Mutations in a minibinder against THEM4

The target is the acyl-coenzyme A thioesterase THEM4 from Chloroflexota, possibly one domain of it: MALIPEFLDESLPAINADSTDHGCFGCGDGNPHGLRLRFRPYPAGGVWGRFVPSELHQGYLSMTHGGITATILDEAMSWAITNAGDIGVTARMTLSFRNPAHVGESLVVLADVQQRRGRLIDAAATLYRERDGAIIAQAEGRFMRVTQEQAAAWAVAYAADTPDSVFGRAATRNASS

Our starting design is a minibinder of 75 residues: MAEYTREQLEEIAWEILDDSADNGPTDDEYVDDYIVAYFYMPEEDREALGRILRKLLAEYKASGMDSEWRRRKRR

Predicted structure:
Amino acid sequence: MALIPEFLDESLPAINADSTDHGCFGCGDGNPHGLRLRFRPYPAGGVWGRFVPSELHQGYLSMTHGGITATILDEAMSWAITNAGDIGVTARMTLSFRNPAHVGESLVVLADVQQRRGRLIDAAATLYRERDGAIIAQAEGRFMRVTQEQAAAWAVAYAADTPDSVFGRAATRNASS
Amino acid sequence: MAEYTREQLEEIAWEILDDSADNGPTDDEYVDDYIVAYFYMPEEDREALGRILRKLLAEYKASGMDSEWRRRKRR
Repeated sequence: MALIPEFLDESLPAINADSTDHGCFGCGDGNPHGLRLRFRPYPAGGVWGRFVPSELHQGYLSMTHGGITATILDEAMSWAITNAGDIGVTARMTLSFRNPAHVGESLVVLADVQQRRGRLIDAAATLYRERDGAIIAQAEGRFMRVTQEQAAAWAVAYAADTPDSVFGRAATRNASS
Repeated sequence: MAEYTREQLEEIAWEILDDSADNGPTDDEYVDDYIVAYFYMPEEDREALGRILRKLLAEYKASGMDSEWRRRKRR
């Protein structure tokens, strides 16, 4: 049985709290069908988030669709990368499904950057069932840091009013590097 | 449709090869991972970029992954 760190602090503001006014399926408030994922930093580095699937996320009866699980893992890895100062796009993701996630069960995802190799950024994430620490799924992702031009455009599009947000700082940094 | 010159695509391909050679993987399968970041490029240019990069990688491997070859060839 996997252990979920007991020091996950929900009193901390989400690192993406200032970056939600958009239509992203994973974290946007402007998407009525979105997951509205929120992520918080955790002391050893990386990010964590919590999600409770509803019947709207169902695949087979009472089970969360594997694509919802994949979205949670991808979004978590993306925010881990952004929290570490880079803006990247998903190039590759490998998932291993271990246990089903039932509708109504509280899930916790942990993600962190594993390695940077120039513009390639490897990250990993694990999704746990909160009540007993069972591993629902694990992911390894490879992300490609965007070009300076792309980062500059996204700083304008997503962070013009929030340049000091986690996303805004990462986009500005990547636009000048 | 094409917005990039051959020279521009070659320079981008060299930047990718040099980053890969200096920082880790030079395996053929990473090529598509690198190309994904150029999603804003017209499809024709992205396909050409991929062909150029695969050719450079093959030549680099044939040189024995020789850093001197990279410097000479890129000039």

All structures and binding outcomes here are computed predictions, with no experiment behind them.

1. We begin with P25L, in a loop of the binder. The starting design cannot be placed reliably on the target, so we have no contacts to assign to the proline. For the P25L variant, the predicted binding affinity improves greatly. The binder now takes up a defined position, with L25 resting against target R117 and L120. Leucine probably suits this spot because it can reach both the target's leucine and the hydrocarbon stem of the arginine, and removing proline may also free the loop's backbone. This variant becomes the baseline, the design we build on and compare against.

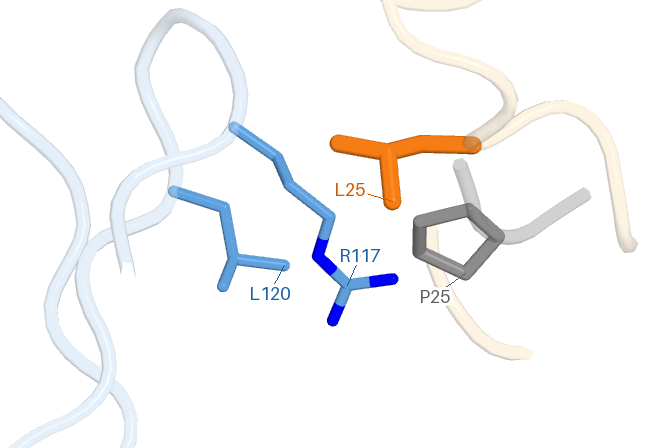
P25L is shown beside target R117 and L120, with the old side chain in gray, the new one in orange and target residues in blue. Here and below, any dashes link polar atoms that lie close in one sampled model; the discussion ignores those that don't recur across predictions.

2. This variant combines A37V, in the binder's second helix, with F39H, in the following loop. A37 only grazes target V89, M144, R145 and Q150, while F39 lies against V89, Q150 and W154. When introduced into this binder, the pair is predicted to impair binding. V37 settles against M144 and makes a backbone hydrogen bond to Q150, but H39 keeps just a glancing contact with Q150. Elsewhere, binder E29 gains a salt bridge to target R92, binder V36 meets M144, and binder Y38 loses its hydrogen bond to target R119. The smaller, more polar histidine may cover the hydrophobic patch poorly, though either mutation could be responsible. We keep neither.

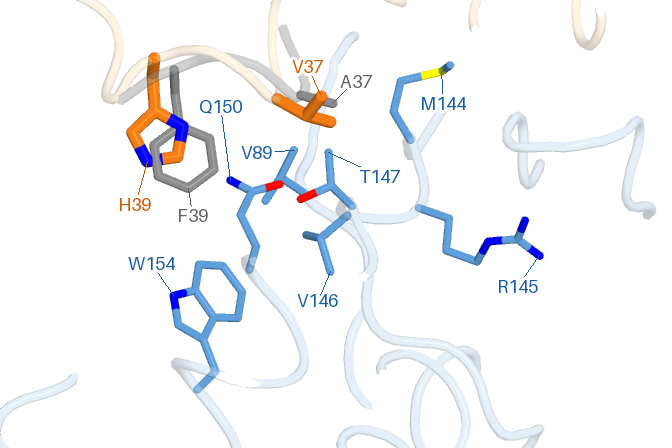
A37V and F39H are shown among target residues including V89, M144, Q150 and W154.

3. Now A37V comes with I16L, in the first helix. Binder I16 brushes target R119, and A37 has its light contacts around M144. With I16L and A37V installed, the design is expected to prove an inferior binder. L16 still only brushes R119, while V37 again meets M144 and bonds to Q150, and the bridge from binder E29 to target R92 reappears. However, binder D19 comes away from target G118, F39 leaves target V89, and Y38 loses its bond to R119. Both variants carrying V37 lose that bond, which hints that the branched side chain shifts its neighbours. The baseline stays.

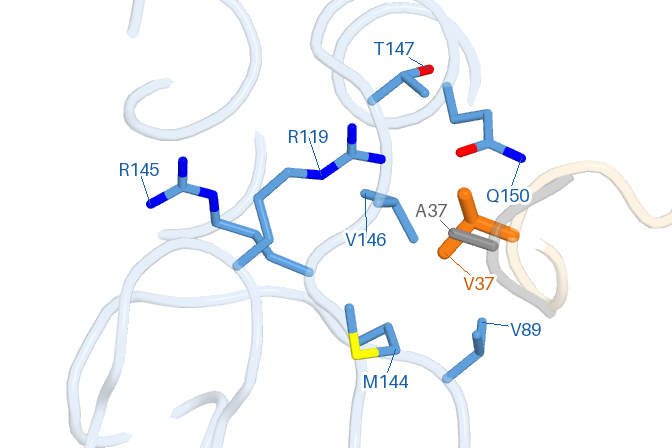
A37V is shown with nearby target residues, including V89, R119, M144 and Q150.

4. Here we have L25F together with V36I, in the second helix. Binder L25 sits against target R117 and L120, and V36 against target A91. With these two mutations, modelled affinity for the target decreases sharply. F25 keeps the leucine's partners, and I36 reaches V89 as well as A91. Binder E29 gains the salt bridge to R92, while D19 loses contact with target G118. Both side chains are larger, so crowding is possible, but the contacts do not explain so large a drop. We retain L25 and V36.

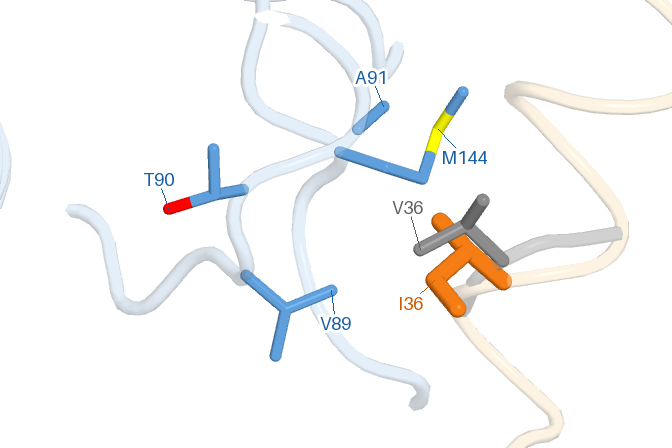
V36I is shown beside target V89, T90, A91 and M144.

5. We turn to N23F, in the first helix, paired with F39Y. Binder N23 lies against target R117 and G118 and hydrogen-bonds to the G118 backbone, while F39 covers target V89, Q150 and W154. This variant's predicted grip on the target is far looser than before. It has no dependable bound position, so we cannot read any new contacts. Phenylalanine cannot make asparagine's side-chain hydrogen bond, and tyrosine would bring a hydroxyl to a largely hydrophobic patch. Either could matter, and neither is carried forward.

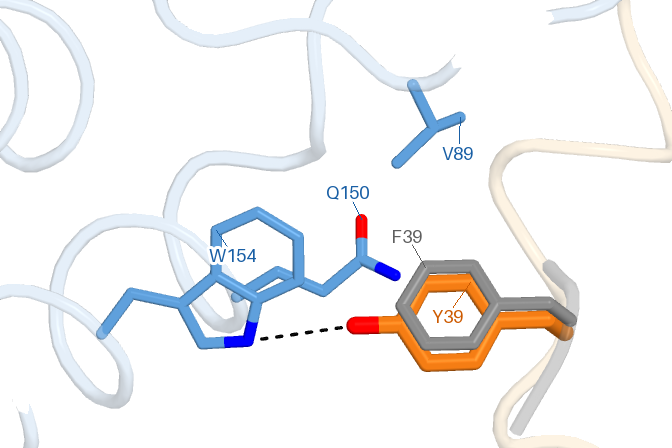
F39Y is shown with target V89, Q150 and W154.

6. This variant carries A37G and A48E. Binder A37 lightly touches target V89, M144, R145 and Q150, whereas A48, in the third helix, has no consistent contact with the target. For the A37G and A48E variant, the computed affinity declines steeply. G37 skims R119, M144 and T147, and binder Y38 now leans on R119. Meanwhile, binder D33 and Y34 lose their packing against target M144 and R119, respectively. Glycine tends to destabilize helices, which could account for losses within the same helix, although we cannot exclude an effect of A48E. The baseline is unchanged.

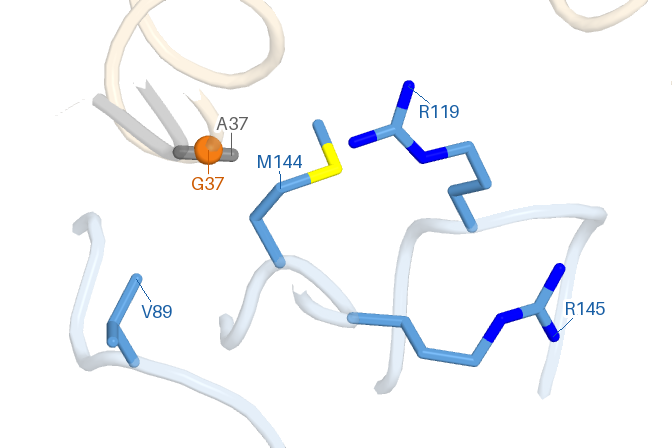
A37G is shown near target V89, R119, M144 and R145.

7. Next is a single mutation, Y38N, in the loop after the second helix. Binder Y38 hydrogen-bonds to target R119 and rests against T147. When introduced into this binder, Y38N is predicted to impair binding severely. The variant cannot be positioned on the target with any confidence. Asparagine can form hydrogen bonds too, but it is much shorter and has no ring, so the position probably depends on tyrosine's reach and packing surface. Y38 stays.

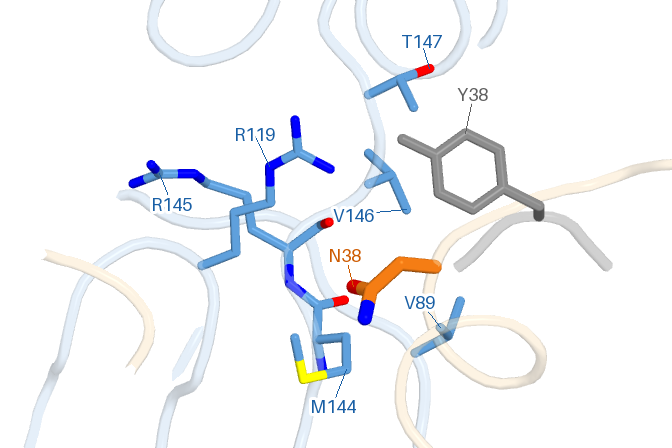
The Y38N variant is laid onto the baseline's pose, near target residues including R119, M144 and T147.

8. Now consider E15D, in the first helix, with M65A, in a loop. Binder E15 makes only marginal contact with target R119, and M65 has no lasting partner on the target. With E15D and M65A installed, the design is expected to prove a superior binder. D15 forms a backbone hydrogen bond with R119, while A65 remains out of contact. The shorter aspartate keeps the negative charge and may fit more neatly beside this arginine-bearing target loop, though M65A could contribute indirectly. Both mutations enter the baseline, alongside P25L.

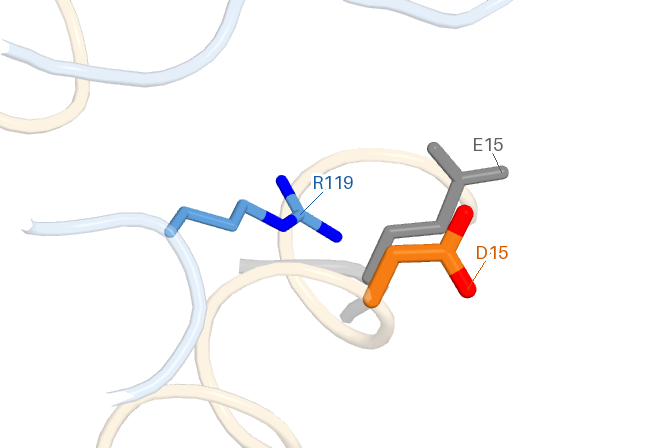
E15D is shown beside target R119.

9. Y30F removes a single hydroxyl group from the second helix. Binder Y30 lies against target L120 and R142. With this mutation, modelled affinity for the target decreases. F30 lies against the same residues, so the contacts offer no explanation. The hydroxyl might be useful in these polar surroundings, but no specific bond points to that. The baseline keeps its tyrosine.

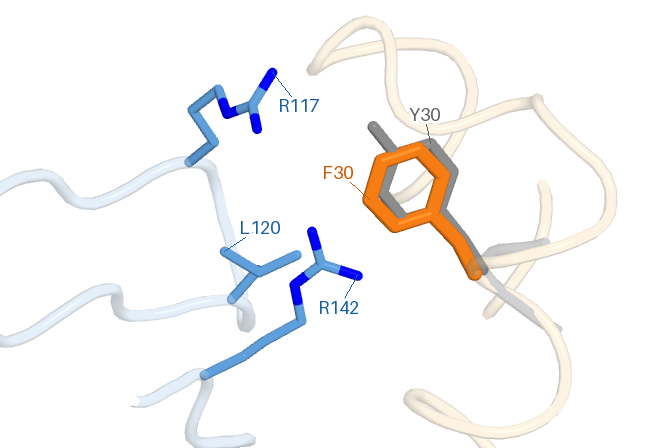
Y30F is shown with target R117, L120 and R142.

10. This variant joins S20M, in the first helix, to Y40S, in the loop after the second. Binder S20 has no regular contact with the target, and Y40 rests on target T147. The variant's predicted grip on the target is tighter than before. S40 hydrogen-bonds to target Q150, binder E29 gains a salt bridge to target R142, and M20 finds no steady partner. A small polar residue at position 40 may let the binder seat itself better, while methionine could help by favoring the helix. We cannot separate the two here, and both join the baseline.

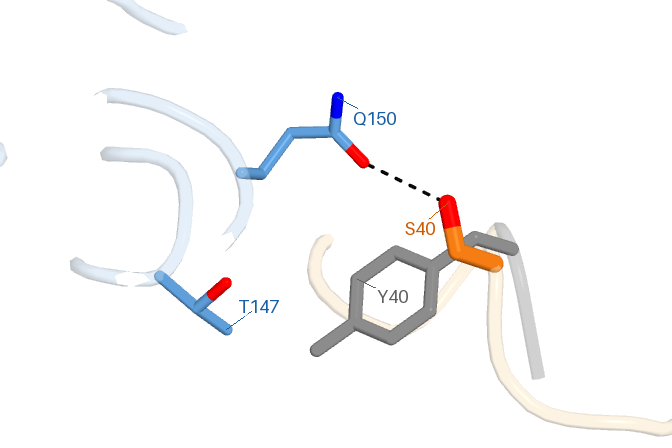
Y40S is shown beside target T147 and Q150.

11. E3K reverses a charge in the loop at the binder's N-terminus, where E3 makes no persistent contact with the target. For the E3K variant, the predicted affinity holds roughly steady. K3 does not engage the target either, so the position is probably too far from the interface for its charge to matter much. We leave the baseline as it is.

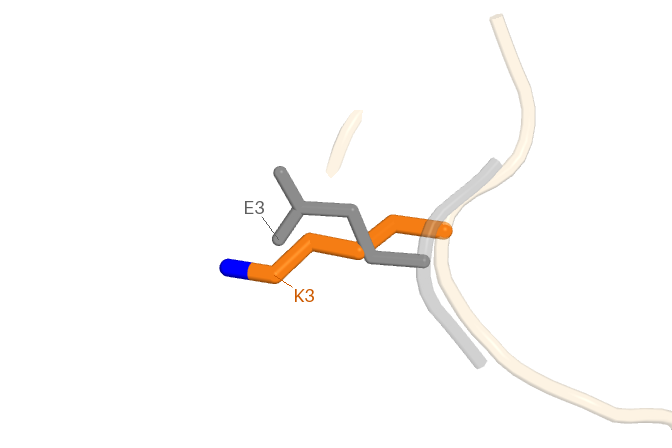
E3K is shown on the binder, with no target residue close enough to draw.

12. Here D15E and S40Y restore two starting residues. In the baseline, binder D15 has its backbone hydrogen bond with target R119, and S40 bonds to target Q150. When introduced into this binder, the two mutations impair computed binding. E15 has no stable contact, and Y40 returns to T147 in place of the bond to Q150. Because M20 and A65 are still present, we can infer that at least one of D15 and S40 is useful in itself, plausibly through its hydrogen bond. We keep D15 and S40.

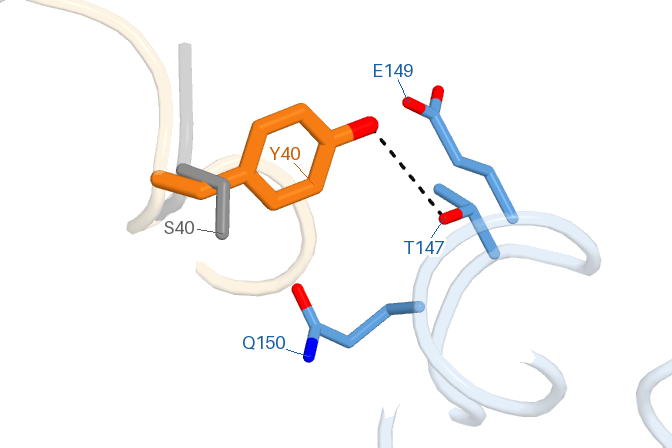
S40Y is shown near target T147, E149 and Q150.

13. Now Y30F is accompanied by A21V, in the first helix. Binder A21 has no consistent target contact, and Y30 sits against target L120 and R142. With A21V and Y30F installed, the design is expected to prove a roughly equivalent binder. V21 stays out of contact and F30 keeps the same partners, although binder Y38 loses its hydrogen bond to target R119. The earlier cost of Y30F may be offset by A21V or softened by the newer baseline, and the contacts do not tell us which. Neither mutation is adopted.

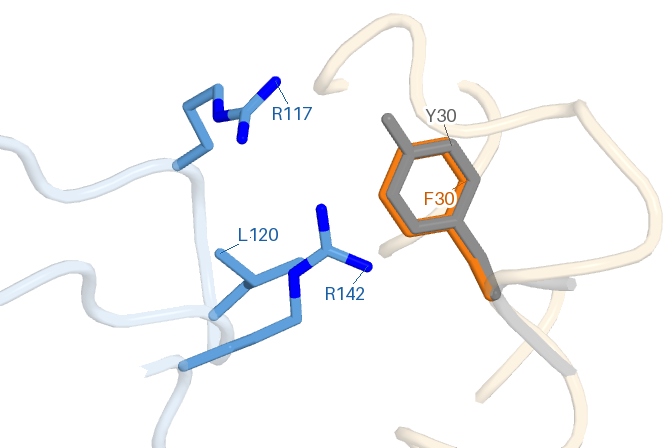
Y30F, from the variant that also carries A21V, is shown with target R117, L120 and R142.

14. D33L and V36D both fall in the second helix. Binder D33 nestles among target A91, R92, R142 and M144 and forms salt bridges with both arginines, while V36 rests on A91. With this pair, predicted affinity for the target decreases drastically. L33 only grazes the aspartate's partners and L120, and D36 has no steady contact. Binder E29 also loses its salt bridges to R92 and R142 and its backbone hydrogen bond to R92, although A37 gains packing against target M144. The likely problem is mismatched chemistry, with a hydrophobic group offered to the arginines and a charge offered to a nonpolar spot. We cannot divide the loss between them, and the baseline stands.

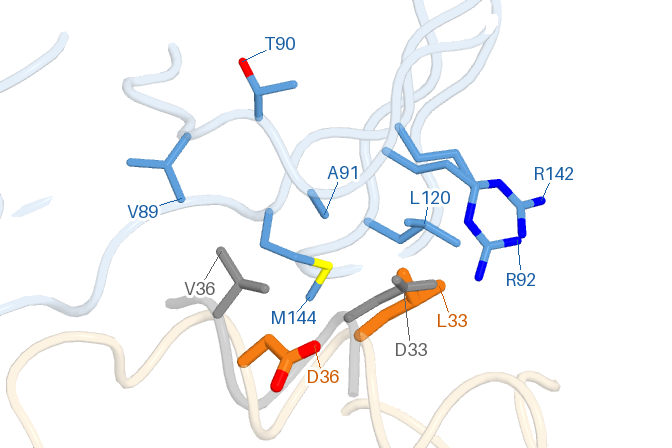
D33L and V36D are shown among target residues including A91, R92, R142 and M144.

15. This variant pairs Y30F with A48E. Binder Y30 contacts target L120 and R142, and A48 has no regular partner on the target. The variant's modelled grip is not appreciably tighter or looser than before. F30 preserves the ring's contacts, and E48 does not engage the target. The hydroxyl at position 30 thus seems dispensable in some backgrounds. Seeing A48E tolerated here also makes A37G the likelier cause of the loss in variant 6, without proving it. We adopt neither mutation.

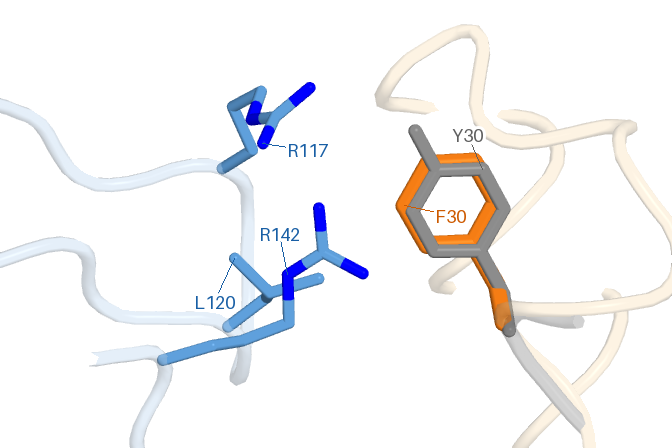
Y30F, from the variant that also carries A48E, is shown with target R117, L120 and R142.

The best design overall is variant 10, which carries E15D, S20M, P25L, Y40S and M65A. It has a confidently modelled interface and is predicted to bind far better than the starting design.

Its sequence is: MAEYTREQLEEIAWDILDDMADNGLTDDEYVDDYIVAYFSMPEEDREALGRILRKLLAEYKASGADSEWRRRKRR

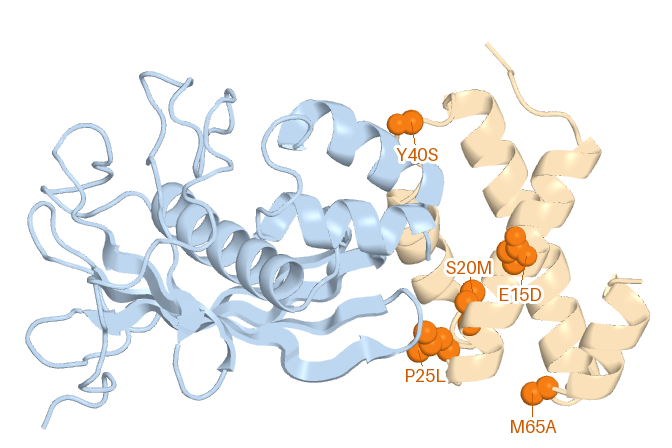
The whole final complex is shown with the target in pale blue, the binder in pale orange and the side chains that differ from the start as orange spheres.

So what does this target want from a binder? Its site is rich in arginines, with hydrophobic patches among them, and the predictions favor acidic residues at binder positions 29 and 33 to pair with target R92 and R142. Along the first helix, they favor short polar residues, with D15, D19 and N23 hydrogen-bonding to the target loop at G118 and R119. Leucine at binder position 25, against target R117 and L120, gives the clearest predicted gain from a single mutation.

The predictions also favor aromatic rings at four binder positions: Y30 against target L120 and R142, Y34 against R119 and M144, Y38 between R119 and T147, and F39 over V89, V146, Q150 and W154. Around those rings, the preferred binder residues are compact, with valine at 36 facing target A91, alanine at 37, and serine at 40 bonding to target Q150.

The changes to avoid, by these predictions, are shortening Y38 to asparagine and exchanging the acidic and hydrophobic roles of positions 33 and 36, while Y30F brings no gain in any background tried. Phenylalanine at 23 or 25, isoleucine at 36, glycine or valine at 37, and more polar rings at 39 also look unfavorable, though we have seen each of those only alongside another mutation.